Student: The target is subunit IIB of a PTS galactitol transporter from Chloroflexota.

Its sequence is: MYKVKIIVVCGSGVAMAMHAAFKLREALEKEKLYVHIDGTGNNELASRIGSYDMVVSNAQVTVKTDKPVFSAIPLITGVGEKELLAQIVAKVKEIQEAKNGAK

The starting minibinder is: SRYRREFDRLRRSVERRLEEYRRRIEASGGKISDEDAAKLYAFAFDQLNDAEDRVDELEGDPEGKEEAEEFISDMMSMFRVFFEFLIERIEN

Structure prediction before any mutation:
Amino acid sequence: MYKVKIIVVCGSGVAMAMHAAFKLREALEKEKLYVHIDGTGNNELASRIGSYDMVVSNAQVTVKTDKPVFSAIPLITGVGEKELLAQIVAKVKEIQEAKNGAK
Amino acid sequence: SRYRREFDRLRRSVERRLEEYRRRIEASGGKISDEDAAKLYAFAFDQLNDAEDRVDELEGDPEGKEEAEEFISDMMSMFRVFFEFLIERIEN
């Protein structure tokens, strides 16, 4: 089974970004999804994004990419958090099916 | 079982490490820099990633896999409590 790789990015403070990443990791653990989640500073995203399937960020992502990008802001504020998590879960499943189901 | 003993040792190691960090933060006036706090989150992710790799290694061993998954759940709880303490103490 393919492990979907998620990178979480923040521009306002590395610790706050990683806090949001931890909250995402906790939420996805409850869904029992097969994922790998890392957090990074905004200035490192360009060099690291190639190793990931999806970006979740509370800052503007200036790196050009065709990979899914989600806002982390609802994880921080709580406003729209449930809807964001549902979208992320659905995208993880879509990527996993695409990677596993190419037969 | 040998899996329970393995994971109990890891639980205790994480607990000791988190208690050590709490003590260091209190000794430093109850505040922590953004950079140092980020390192604590990185530590948590490293531990969780390592445990997930262990689950992968135990594919085909239901007892071992169940113990590893329970360990991940326990670590998530320990880290959640610690980060609730940490987040209010980060300096801008």

Where do they meet?

Tutor: The binder's second and third helices cover a largely nonpolar target helix with a charged end, beside a strand. Both the complexes and the binding outcomes are computed predictions, not measurements. Mutated residues are the binder's, and the partners they touch are the target's.

Student: How does the first trial, D34E/Y41H/D56N/R80L, fare?

Tutor: Asp34 hydrogen-bonds to the Val14 and Ala15 backbone, while Tyr41 touches Ala15 and Met18 and hydrogen-bonds to His19. Asp56 and Arg80 form salt bridges with Lys3 and Glu26, respectively. The set is expected to reduce affinity sharply. No reliable pose emerges, and no single mutation can be blamed.

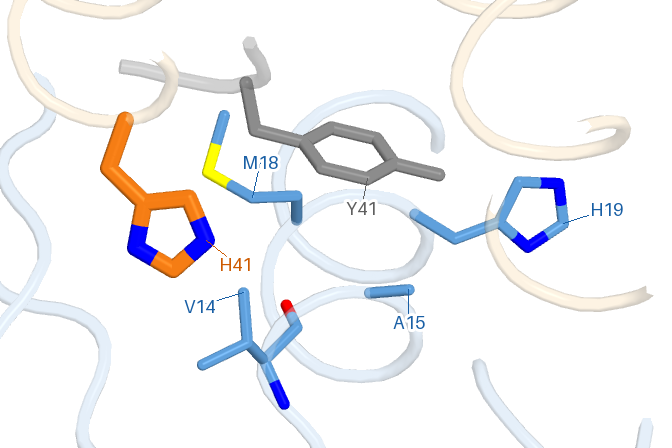
Y41H is shown near target Val14, Ala15, Met18 and His19, with the old side chain gray, the new orange and the target's residues blue. Here and below, any dashes link polar atoms that lie close in one sampled model; the discussion ignores those that don't recur across predictions.

Student: What about Y41W/L48V?

Tutor: Tyr41 lies against His19, and Leu48 against Arg25. A large reduction in affinity is expected. Val48 keeps Arg25 and adds Phe22, but Trp41 leaves His19 for Cys10, Gly39 and Thr40. The larger ring may not fit tyrosine's place.

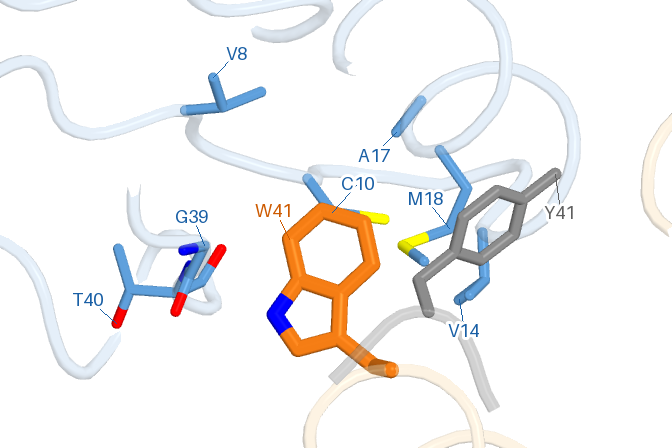
Y41W is shown near target Cys10, Met18 and Gly39, with the old binder overlaid on the new pose.

Student: And D34W/D56L?

Tutor: Asp34 holds the target backbone, and Asp56 engages Lys3 and Tyr34. This pair is expected to reduce affinity. Trp34 rests on Val14, and Leu56 on Met1 and Lys3, but that packing probably cannot repay the lost polar bonds.

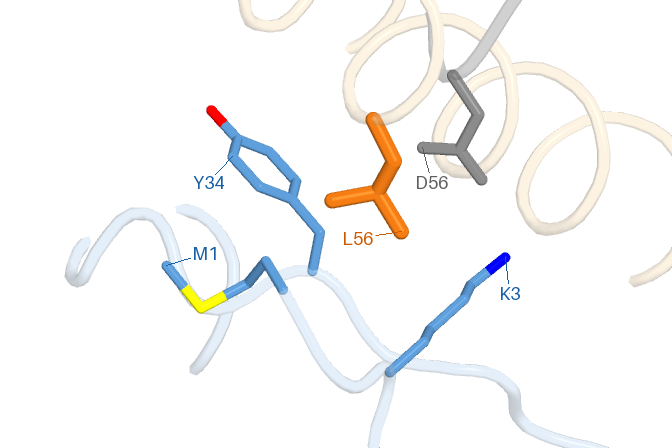
D56L is shown with target Met1, Lys3 and Tyr34.

Student: What does D34R/A42I do?

Tutor: Asp34 sits at the start of the target helix, and Ala42 grazes Met18. The mutations are expected to reduce affinity greatly, leaving no dependable pose. Exposed backbone NH groups generally suit aspartate better than arginine, though crowding by isoleucine could also matter.

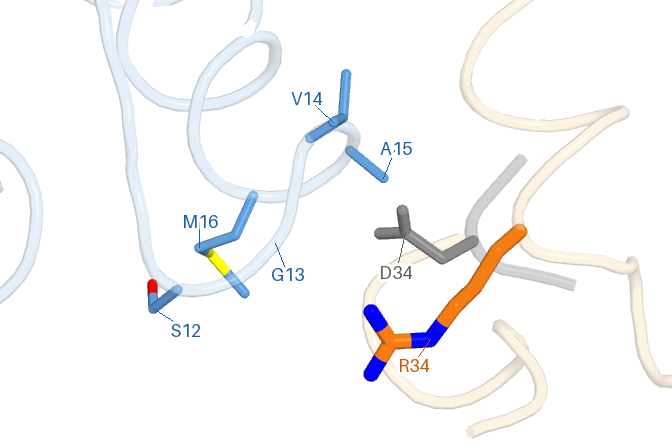
D34R is overlaid on the earlier pose, near target Gly13, Val14 and Ala15.

Student: What about Y41H alone?

Tutor: It replaces the ring touching Ala15, Met18 and His19, and is expected to reduce affinity steeply. His41 keeps Met18 but moves toward Cys10, Gly39 and Thr40. A smaller, more polar ring seems to seat the binder differently.

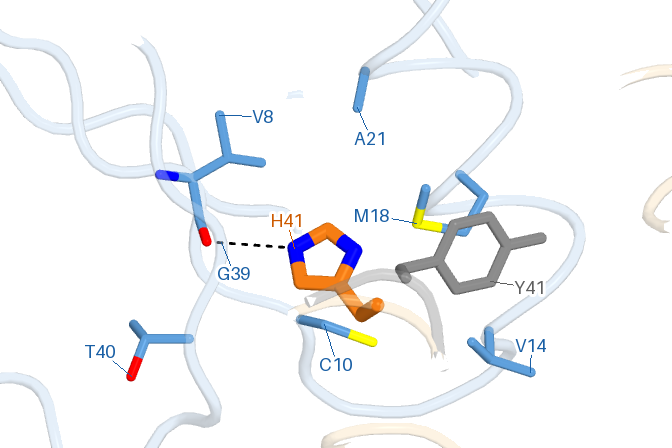
Y41H appears near target Cys10, Met18 and Thr40, with the old binder overlaid on the new pose.

Student: How about D8E/S28G/A38D/E52Y?

Tutor: Asp8 and Ser28 lack lasting contacts, Ala38 touches Val14, and Glu52 pairs with Arg25 near the like-charged Glu29. Expected affinity stays about level. The binder's Asp38 keeps Val14, while Tyr52 meets Tyr34 and Val35, perhaps offsetting the lost salt bridge.

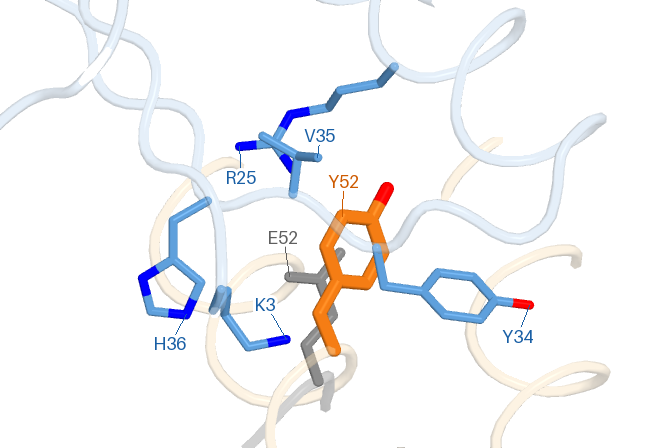
E52Y is shown with target Arg25, Tyr34 and Val35.

Student: And Y41N/N49R/E52Q/R80Y?

Tutor: Tyr41 bonds to His19, Asn49 to Arg25 and Asp38, Glu52 to Arg25, and Arg80 to Glu26. Together these mutations are expected to reduce affinity markedly. The binder shifts, with Asn41 on Val14 and Tyr80 on His19. Arg49 pairs with Asp38 and Gln52 bonds to Arg25, apparently without making up for the losses.

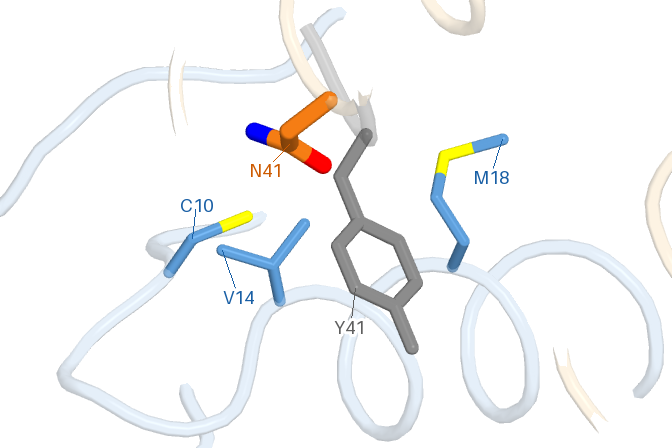
Y41N appears near target Cys10, Val14 and Met18, with the old binder overlaid on the new pose.

Student: What happens with F45R?

Tutor: Phe45 nestles among Met18, Ala21, Phe22 and Arg25. Little change in affinity is expected. However, the binder docks differently and Arg45 has no stable partner. The contacts don't explain this tie.

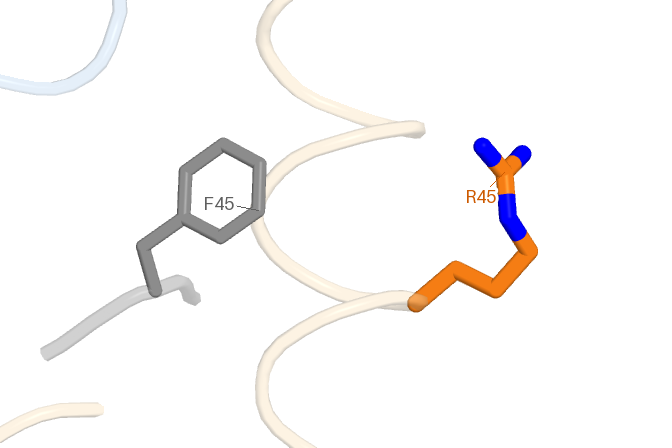
F45R is shown with the old binder overlaid on the new pose and no target residue near enough to draw.

Student: And Y41R?

Tutor: Replacing the ring beside Met18 and His19 is expected to reduce affinity severely. No trustworthy pose results. A flexible, charged chain is probably a poor substitute for that flat surface.

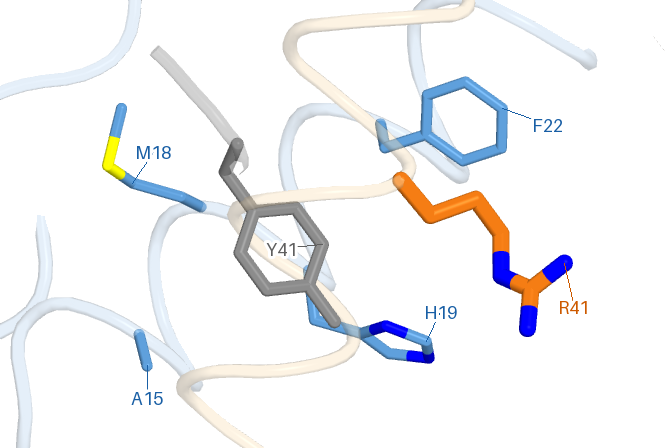
Y41R is overlaid on the earlier pose, near target Ala15, Met18, His19 and Phe22.

Student: What about S1P/K65L/F85H?

Tutor: None of these residues touches the target consistently. The trial is expected to reduce affinity greatly, and the pose becomes uncertain. Contacts offer no explanation, although the binder's own fold might suffer.

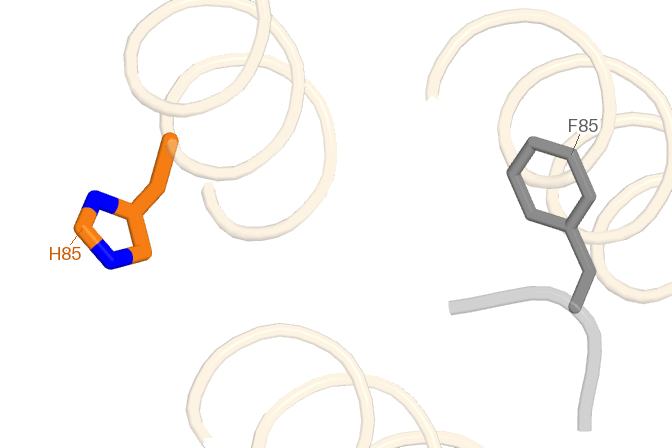
F85H is overlaid on the earlier pose, with no target residue near enough to draw.

Student: How does M76R fare?

Tutor: Met76, on the third helix, lies against Phe22 and Glu26. This mutation is expected to enhance affinity, so it enters the parent sequence. Arg76 still touches Glu26 and adds a salt bridge to Glu29. Matching that acidic patch plausibly outweighs repulsion from the target's nearby Arg25.

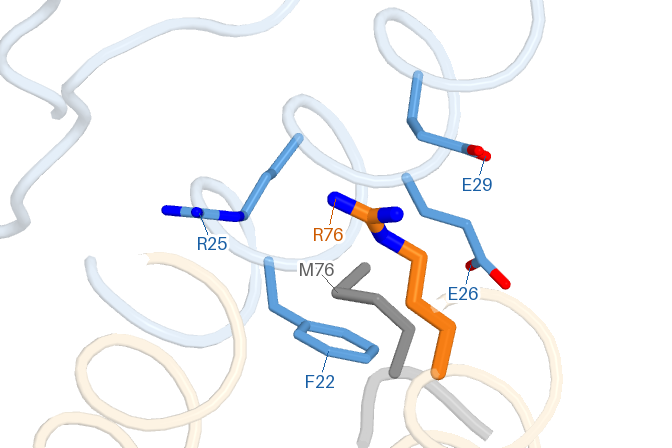
M76R is shown with target Phe22, Arg25, Glu26 and Glu29.

Student: From there, what about A38G/E52S/E84D/I87A?

Tutor: Ala38 touches Val14, Glu52 now bridges Lys3 and Arg25, Ile87 meets Met16 and His19, and Glu84 has no regular partner. Enhanced affinity is expected, and all four join the parent sequence. Ser52 hydrogen-bonds to Arg25 and the Val35 backbone, and the binder's Asn49 reaches the Ile37 backbone. Gly38 and Ala87 give up packing, and the binder's Tyr41 loses His19. A closer fit along the strand may compensate, but no mutation is isolated.

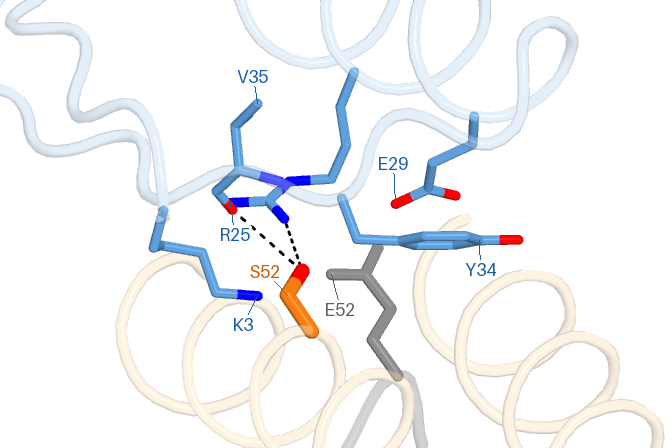
E52S is shown with target Lys3, Arg25, Tyr34 and Val35.

Student: And Y41F/L48E/S52Y?

Tutor: Tyr41 touches Met18, Leu48 covers Phe22 and Arg25, and Ser52 bonds to the strand. These changes are expected to reduce affinity sharply. In a shifted pose, Glu48 pairs with Arg25 and Tyr52 bonds to Glu29. Phe41 moves toward Cys10 and Gly39, as tryptophan and histidine do, suggesting that tyrosine's shape and hydroxyl together help position the binder.

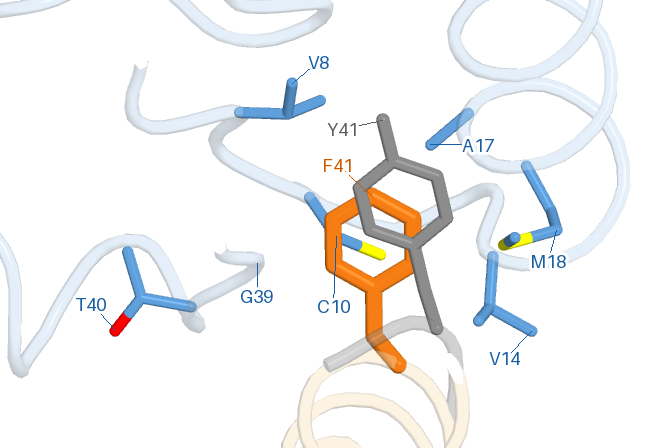
Y41F appears near target Cys10, Met18 and Gly39, with the old binder overlaid on the new pose.

Student: What does A44G/K65H do?

Tutor: Ala44 only brushes Phe22, and Lys65 has no lasting contact. The pair is expected to enhance affinity and is carried forward. Neither new residue engages the target. The binder's Arg76 gains packing against Glu29, but the cause remains unclear.

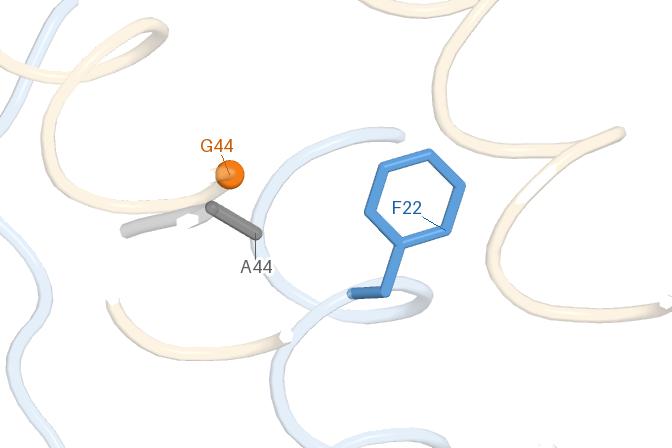
A44G is shown with target Phe22.

Student: How about D56S/S73R/I90L?

Tutor: Asp56 pairs with Lys3, Ser73 lacks a stable partner, and Ile90 touches Ala15. The expectation is enhanced affinity, making this the parent sequence. Ser56 just grazes Lys3, Arg73 stays unengaged, and Leu90 keeps Ala15. A new hydrogen bond from the binder's Glu59 to the Met1 backbone may contribute.

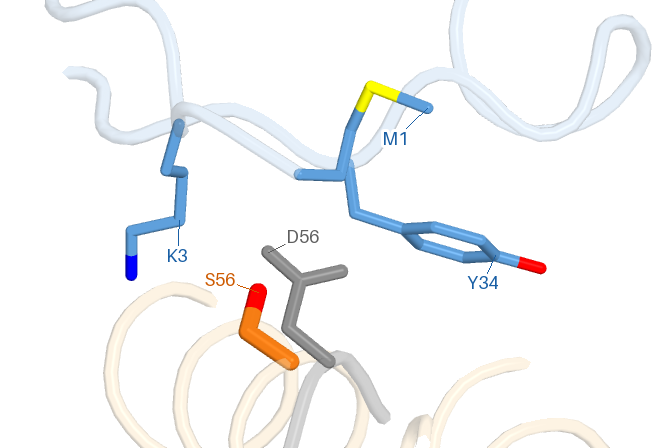
D56S is shown with target Met1, Lys3 and Tyr34.

Student: And I72L/A87I?

Tutor: Ile72 rests on Glu29 and Tyr34, while Ala87 hardly reaches His19. Affinity is expected to stay much the same. Leu72 keeps both partners and Ile87 meets Ala15, Met16 and His19. Losses elsewhere, including the binder's Phe79 leaving Phe22, may cancel the gain.

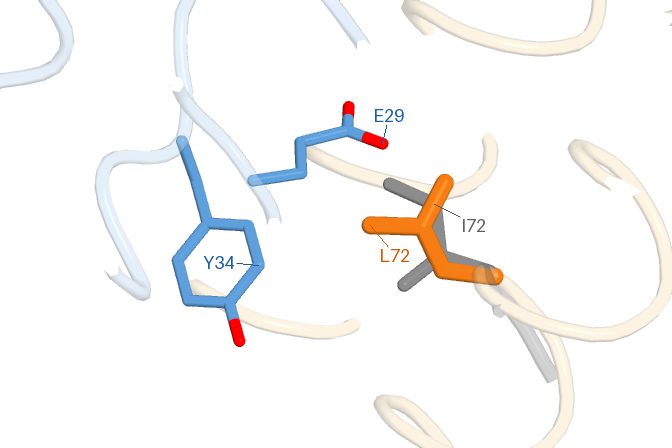
I72L is shown with target Glu29 and Tyr34.

Student: What about F45L/E59L/E69K?

Tutor: Phe45 contacts Met18, Ala21, Phe22 and Ile37. Glu59 bonds to Met1, and Glu69 to Lys32 and Tyr34. The combination is expected to reduce affinity greatly. Leu45 retains only Ala21, Leu59 disengages, and Lys69 merely touches Tyr34. Lost aromatic packing and lost polar bonds could both contribute.

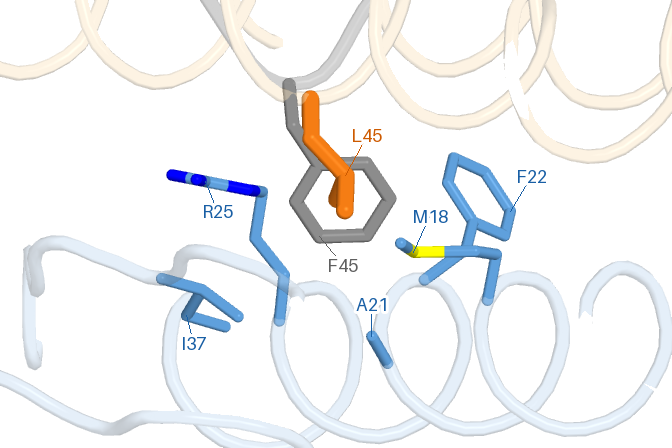
F45L is shown with target Met18, Ala21, Phe22 and Ile37.

Student: Which design is best overall?

Tutor: The one carrying A38G/A44G/E52S/D56S/K65H/S73R/M76R/E84D/I87A/I90L, which together are expected to enhance affinity greatly over the start, with a confidently modelled interface.

Its sequence is: SRYRREFDRLRRSVERRLEEYRRRIEASGGKISDEDAGKLYAFGFDQLNDASDRVSELEGDPEGHEEAEEFIRDMRSMFRVFFDFLAERLEN

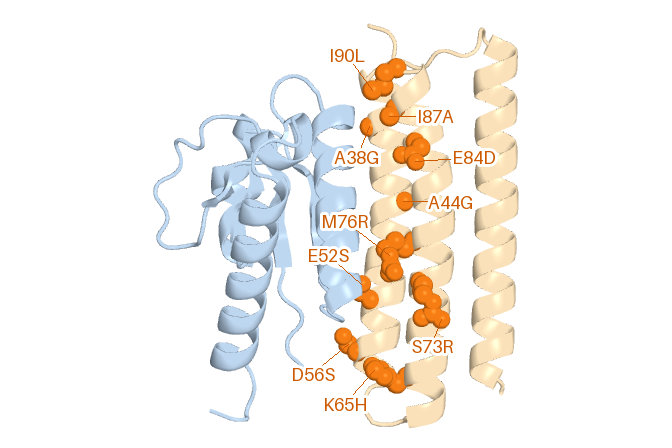
The final complex shows the target pale blue, the binder pale orange and side chains that differ from the start as orange spheres.

Student: So what does this target want from a binder?

Tutor: Along the target helix, the predictions favor the binder's Asp34 against exposed backbone and Tyr41 against Met18 and His19, whose hydrogen bond is back in the final design. Hydrophobic Phe45, Leu48, Phe79 and Phe83 surround the target's Phe22. Farther along, they favor complementary charges, with the binder's Arg80, Arg76 and Glu69 facing Glu26, Glu29 and Lys32, respectively. Compact, polar Asn49 and Ser52 suit the target's Arg25 and strand backbone.

They argue most clearly against replacing Tyr41. Replacing Asp34, or shrinking Phe45 while reversing Glu69's charge, also looks unfavorable, though that evidence comes only from combined mutations.